Designing a minibinder against a bacterial WhiA protein

This site asks a small helical binder to cover exposed aromatic side chains while accommodating the charged and polar groups around them, which are costly to take out of water. The target is a bacterial WhiA LAGLIDADG-like domain-containing protein, possibly just one domain of it. All structures and changes in binding described here are computed rather than measured.

Target sequence: MGKRGQTPQGKVDIRWSANFAYAIGLLVTDGNLSSDGRHIIFVSKDMEQINNFLKCLKIDVKIGKTISGYDGNFSHRVQLGDVIFYKFLESIGIKAKKSRTIGNILVDKKYFFDYLRGCFDGDGCFYSYWDPRWRSSHMFYLEFTSASFDHIIWLQDEIKKYAKVNGHISGRKKKDFFQLKYAKKEAMEIIKKMYYNKKVVCLSRKKIKIEKALKIEEKQQKQY

Starting binder: MKSVYEQLIDLVLRPDFRPRRDLRRFFRRHYSQFSGLERRIFDIAFRMDDEDIRGFIRNFFEGR

The predicted pose of the binder on its target:
Amino acid sequence: MGKRGQTPQGKVDIRWSANFAYAIGLLVTDGNLSSDGRHIIFVSKDMEQINNFLKCLKIDVKIGKTISGYDGNFSHRVQLGDVIFYKFLESIGIKAKKSRTIGNILVDKKYFFDYLRGCFDGDGCFYSYWDPRWRSSHMFYLEFTSASFDHIIWLQDEIKKYAKVNGHISGRKKKDFFQLKYAKKEAMEIIKKMYYNKKVVCLSRKKIKIEKALKIEEKQQKQY
Amino acid sequence: MKSVYEQLIDLVLRPDFRPRRDLRRFFRRHYSQFSGLERRIFDIAFRMDDEDIRGFIRNFFEGR
């Protein structure tokens, strides 16, 4: 009798949903596929983001810590061994080694804005301020970030297709850093689609900043 | 030769950019090269969350 080999075991329920697409967005921005063809690693300074990731993939794995950078700040780290999910991620365009080469992600278009919300919570930012150059003009911007030019162009094209807004890309190819920026009016269109109901999974601190800025904008429009 | 604005944008586009420390060091080094209005922009940036600083600085200085 020969030895029994270990059969690959799937932990992740690989089925498109709003929460699954959101987790894919988090993986694209803050995930890492190990070169062993088995391990997926997710790192965040926000415990809420770790909990959202685990909840959206319906998995229960140990939460570790890692020390980031030279300032000694801790980040939370999870590691998942799942060969079937690893191969699935490759099949939709997420690969080990080269985040600079990631392109289109084969996301179910029904859940594109859930995927986008994951990308936003991972590496995006939203900020607002009163612009001293333009005499009390309230400004705000919604931004997405990628090391890959192909991926950021794809995001711009998909957002234009579904939300009818253009955005602006900036960055430098040699530095592997690109940002897609949407100003006030265009940002509000995207925000409506990312936060289409109160119960979507998201990073609360980013949502709260958006809500505060929209409240200011609402007041200004009533005075107008 | 790179202008102070081009140097600033190069800084904030680095993958290893540390918004508070790197920006304060850069501002201190180049203080005399910035106008009064531009110095107020830096003051606003220093009061922002670290994650917002890159986008805010680019918004005012990119393309100058």

Initially, the binder's fourth helix lies across the target strands bearing Tyr127 and Tyr129. Its third helix meets the target loop around Pro132, and its first reaches target Arg172 and Phe177.

Step 1. Mutating binder Phe17 to Glu and Ile41 to Tyr raises computed binding, and this becomes the running best. In helix 3, Ile41 simply rested against target Pro132. Tyrosine keeps that contact and adds hydrogen bonds to target Asp131 and Arg133, so a ring with a polar tip seems to suit this loop. Glu17 hydrogen-bonds to the backbone of target Gly69, whereas the phenylalanine had no regular partner. Either mutation could account for the gain.

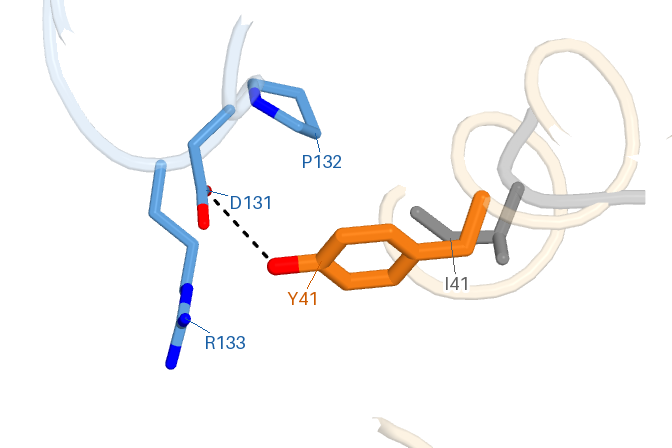
Ile41 to Tyr beside target Asp131, Pro132 and Arg133, with the old side chain gray, the new one orange and target residues blue. In every panel, a dashed line is a polar contact in that particular model; the discussion ignores those that don't recur across predictions.

Step 2. Binder Arg18 to Asn and Arg40 to Ile leave predicted affinity about the same, and neither is kept. The shorter Asn18 gives up a salt bridge to target Asp71, while Ile40 leans on target Pro132 as the arginine did. That bridge between loops may be worth little, unless the mutations offset each other.

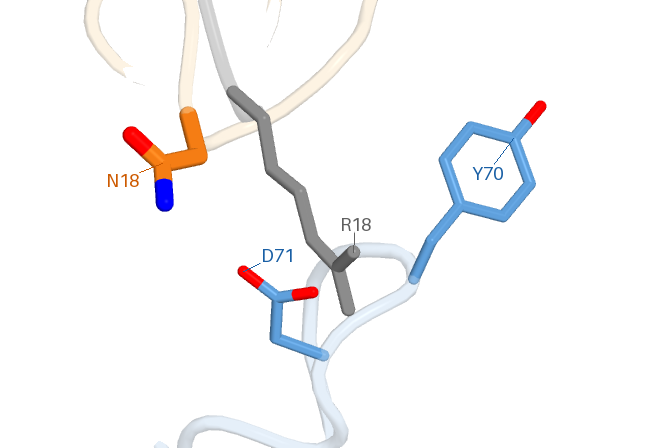
Arg18 to Asn near target Tyr70 and Asp71.

Step 3. Shortening binder Glu17 to Asp makes little difference to computed binding, so glutamate stays. The backbone hydrogen bond moves from target Gly69 to Tyr70, and the carboxylate sits near the similarly charged target Asp71. It looks like a roughly even trade.

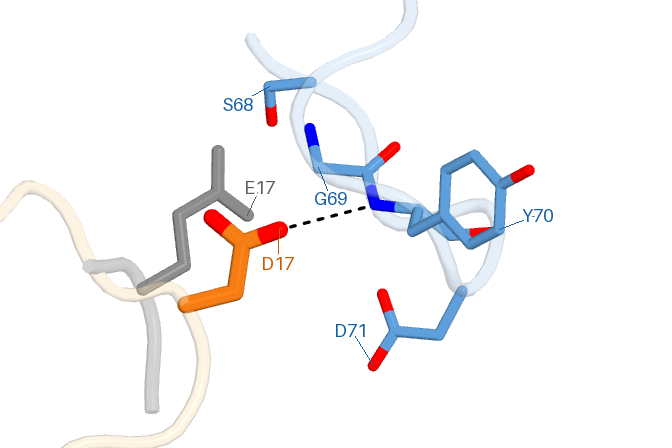
Glu17 to Asp beside target Ser68, Gly69, Tyr70 and Asp71.

Step 4. Binder Ile9 to Thr, Leu13 to Gly, Glu17 to Ala and Ile44 to Asn are together expected to hurt, and are dropped. Previously, Ile9 and Leu13 lay against target Arg172, with Leu13 also reaching Lys175 and Phe177, while Ile44 covered target Tyr129 and Pro132. The variant cannot be placed reliably, so its contacts are unknown, but lost hydrophobic packing is a plausible cause.

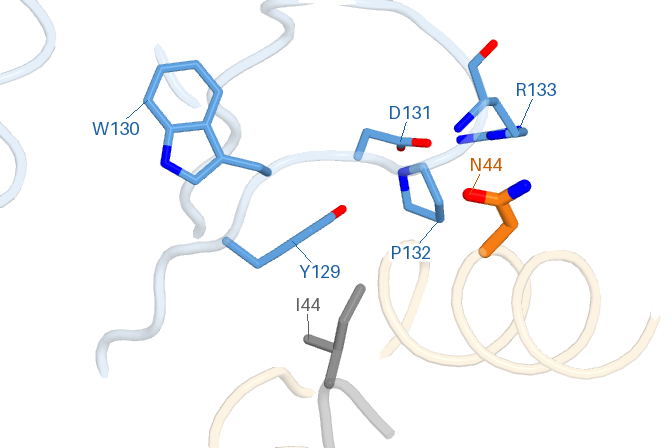
Ile44 to Asn, overlaid on the earlier pose, near target Tyr129 and Pro132.

Step 5. With binder Arg40 to Trp, Ile44 to Val, Met48 to Trp and Asp52 to Val, computed binding goes down sharply, and the running best stands. Flexible Met48 had fitted against target Tyr127 and Tyr129, and Asp52 had paired with target Lys209. Tryptophan might crowd the tyrosines, and valine cannot replace the charge, but no dependable arrangement emerges and no single mutation can be blamed.

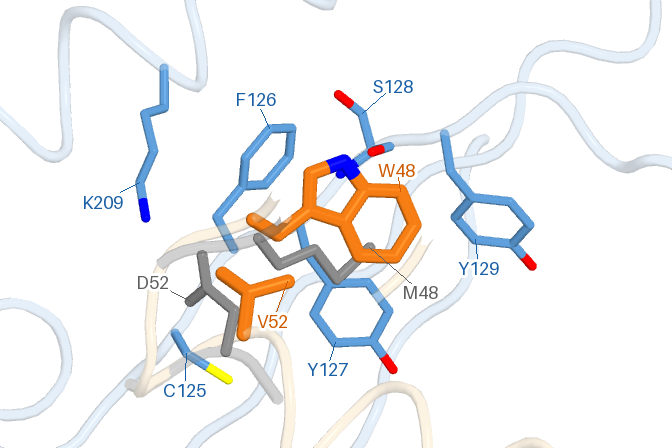
Met48 to Trp and Asp52 to Val, overlaid on the earlier pose, with target Tyr127, Tyr129 and Lys209.

Step 6. Binder Arg14 to Asp, Arg40 to Glu, Gly55 to Ser and Phe60 to His give higher predicted affinity, and all are carried forward. In helix 4, Gly55 offered only a backbone hydrogen bond to target Tyr127. Serine sits against that ring and hydrogen-bonds to target Glu143 and Gln179. His60 preserves the phenylalanine's contact with target Tyr129 and adds a hydrogen bond to it.

Glu40 still touches target Pro132, position 14 remains unengaged, and binder Glu62 gains a salt bridge to target Arg172, although binder Arg58 and Asn59 lose contacts with target Ser170 and Tyr141, respectively. Better polar matching along helix 4 is a reasonable explanation, but the contributions cannot be separated.

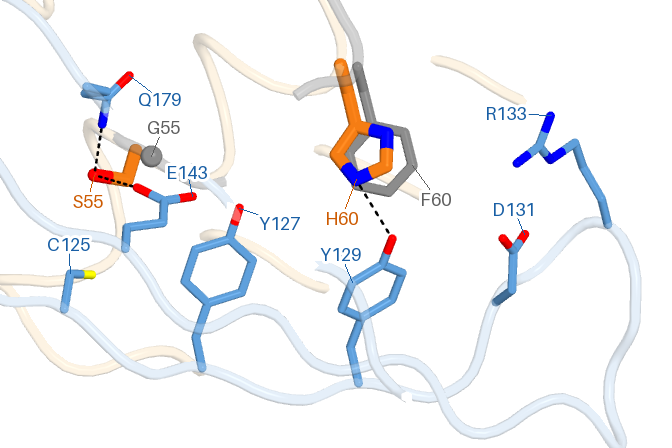
Gly55 to Ser and Phe60 to His among target Tyr127, Tyr129, Glu143 and Gln179.

Step 7. After binder Leu13 to Lys, Glu40 to Val, Tyr41 to Leu and Glu51 to Met, predicted affinity is much lower, and the set is discarded. The variant's placement is uncertain, so we can only reason from the old contacts. Lys13 would bring positive charge toward target Arg172, Leu41 lacks the tyrosine's hydroxyl, and Met51 cannot maintain the salt bridges to target Arg205 and Lys209.

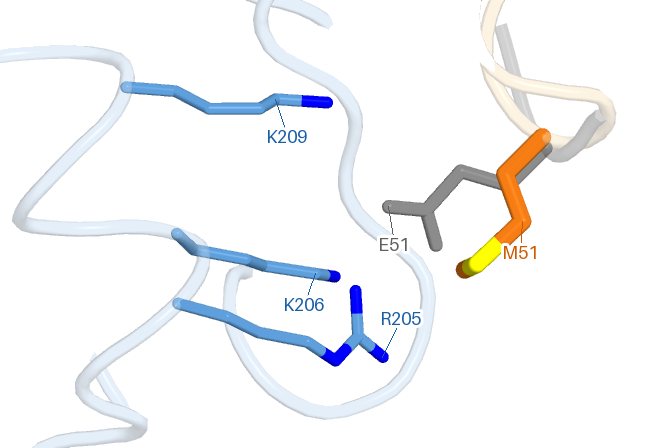
Glu51 to Met near target Arg205, Lys206 and Lys209.

Step 8. Changing binder Gly63 to His leaves computed binding essentially level, and glycine is retained. Neither residue engages the target from this spot near the chain's end. Neighboring Glu62 loses its salt bridge to target Arg172, suggesting that this pairing is dispensable.

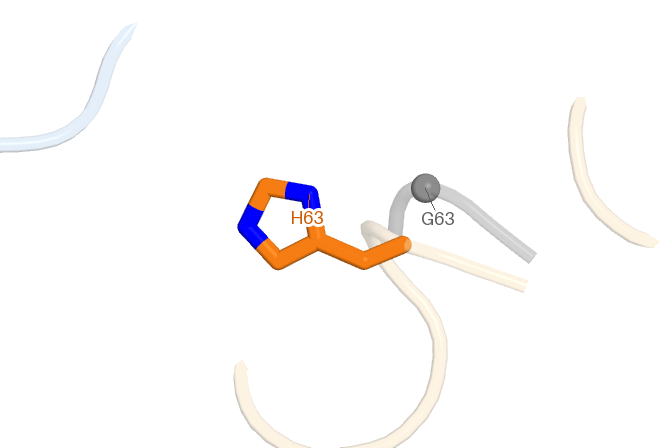
Gly63 to His, with no target residue close enough to draw.

Step 9. Binder Glu17 to Pro, Leu37 to Phe, Asp49 to Ala and Glu62 to Gly are expected to hurt badly, and are not adopted. Leu37 had nestled against target Pro132 and Arg133, Asp49 and Glu62 had paired with target Lys209 and Arg172, and Glu17 only grazed the surface. Lost charge, added bulk or altered loop geometry could each matter, and there is no trustworthy pose to distinguish them.

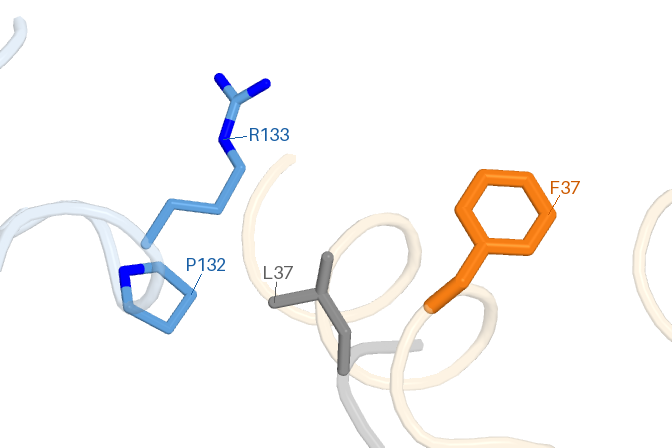
Leu37 to Phe, overlaid on the earlier pose, beside target Pro132 and Arg133.

Step 10. On mutating binder Asn59 to His, computed binding goes up, giving a new running best. The asparagine in helix 4 hydrogen-bonded to target Tyr127 and Lys181. Histidine keeps the lysine bond, exchanges Tyr127 for Tyr141 and lies against that ring too. The benefit probably comes from combining a flat packing surface with polar nitrogens.

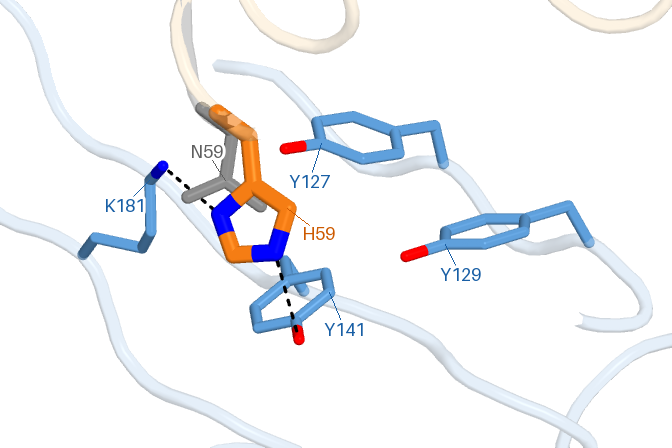
Asn59 to His among target Tyr127, Tyr129, Tyr141 and Lys181.

Step 11. Binder Asp14 to Arg, Glu17 to Phe, Glu38 to Asp and Ile57 to Leu have little effect on predicted affinity, and are left behind. By now Glu17 merely brushes target Tyr70, and phenylalanine finds no lasting partner. The other positions make no consistent contact before or after, which may explain the tolerance.

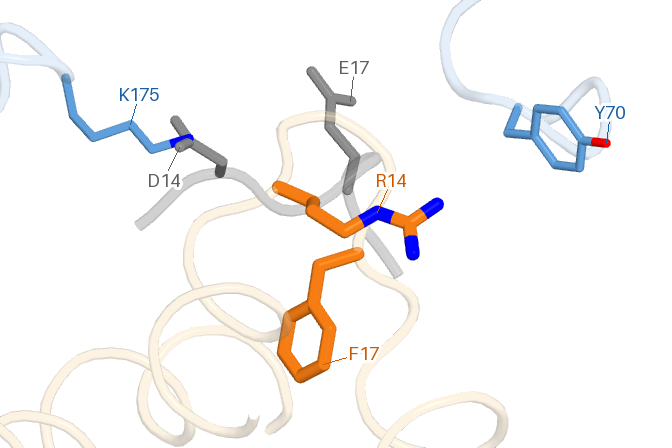
Glu17 to Phe and Asp14 to Arg, with target Tyr70 and Lys175.

Step 12. Binder Asp14 to Tyr, Asp49 to Val, Glu51 to Gln and Ser55 to Leu send computed binding far down, so the running best is unchanged. The set neutralizes acids that faced target Arg205 and Lys209, and puts a bulky hydrocarbon where serine bonded to target Glu143 and Gln179. Both seem unfavorable, though the complex is too uncertain to show new contacts.

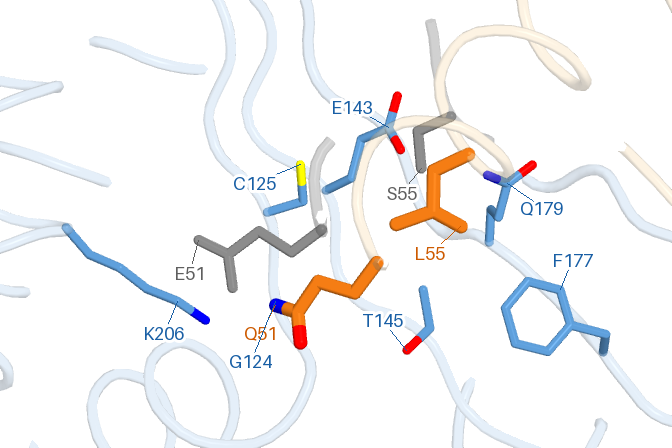
Ser55 to Leu and Glu51 to Gln, with target Glu143, Gln179 and Lys206.

Step 13. With binder Glu51 to Leu alone, predicted affinity is lower, and glutamate stays. Salt bridges from the start of helix 4 to target Arg205 and Lys209 give way to glancing contact with Cys125 and Arg205. This isolates position 51 and suggests that its charge matters, which may also explain part of steps 7 and 12.

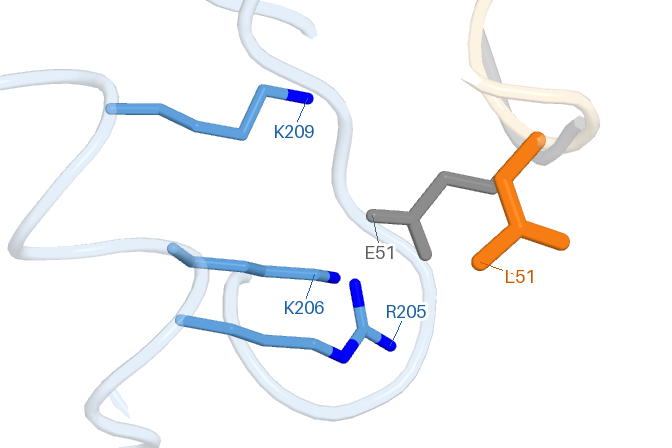
Glu51 to Leu near target Arg205, Lys206 and Lys209.

Step 14. Binder Arg58 to Tyr is expected to help, and it joins the running best. The arginine in helix 4 lay on target Phe177 and hydrogen-bonded to Gln179. Tyrosine rests against both and bonds to the backbone of target Gly171. Binder Asp10 and Leu13 also pick up target Lys175, while binder Ser55 loses its bond to Gln179. A neutral ring may fit this partly aromatic, positively charged neighborhood better than another cation.

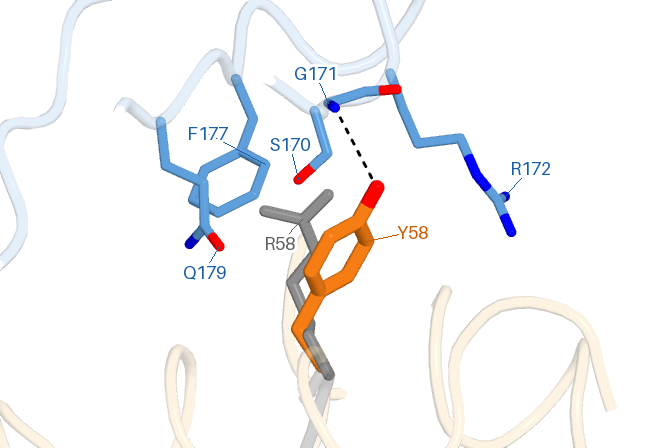
Arg58 to Tyr beside target Gly171, Arg172, Phe177 and Gln179.

Step 15. For binder Ser3 to Thr, computed binding holds steady, and serine remains. Neither residue has a regular target partner. Contacts appear elsewhere, from binder Ser55 to target Cys125 and binder Tyr58 to target Arg172, but bring no evident benefit.

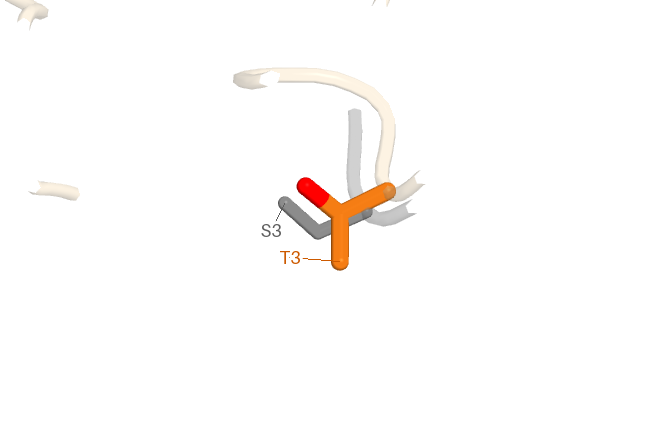
Ser3 to Thr, with no target residue near enough to show.

Step 16. Binder Arg47 to Glu is expected neither to help nor to hurt, and is not kept. This helix 3 position makes no sustained target contact with either charge, which probably explains why the reversal is tolerated.

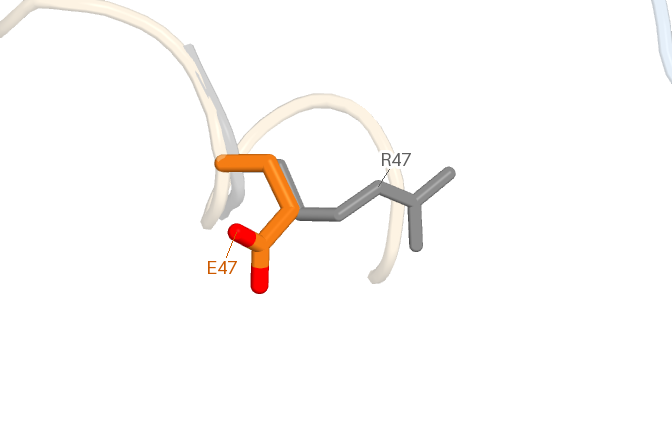
Arg47 to Glu, with no target residue within drawing range.

The best design overall is the one from step 14, which accumulates the mutations of steps 1, 6, 10 and 14. Its predicted binding is far better than that of the starting binder, and its interface is modelled with confidence.

Final binder: MKSVYEQLIDLVLDPDERPRRDLRRFFRRHYSQFSGLEREYFDIAFRMDDEDIRSFIYHHFEGR

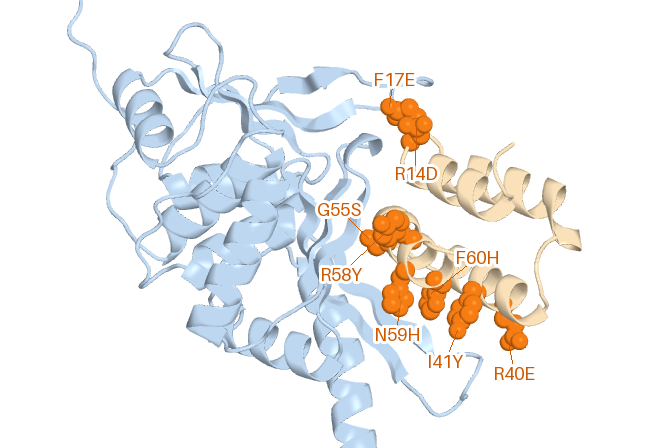
The final complex, with the target pale blue, the binder pale orange and side chains that differ from the start as orange spheres.

The predictions favor a fourth helix that combines packing with hydrogen bonding: a small polar Ser55 toward target Glu143, and polar rings at Tyr58, His59 and His60 against target Phe177, Tyr141 and Tyr129, respectively. Binder Tyr41 offers similar chemistry to the target's Pro132 loop. They also favor acids at binder positions 49, 51 and 52, facing the basic patch of target Arg205 and Lys209, and hydrophobic support from binder Leu13, Leu37, Ile44, Met48 and Phe56. The evidence is clearest for positions 51, 58 and 59, each changed alone, while the rest depends on grouped mutations or modelled contacts. The predictions argue against neutralizing the acidic cluster and, more tentatively, against stripping the hydrophobic contacts or adding bulk at positions 48 and 55. Mutating residues that do not engage the target is expected to gain little.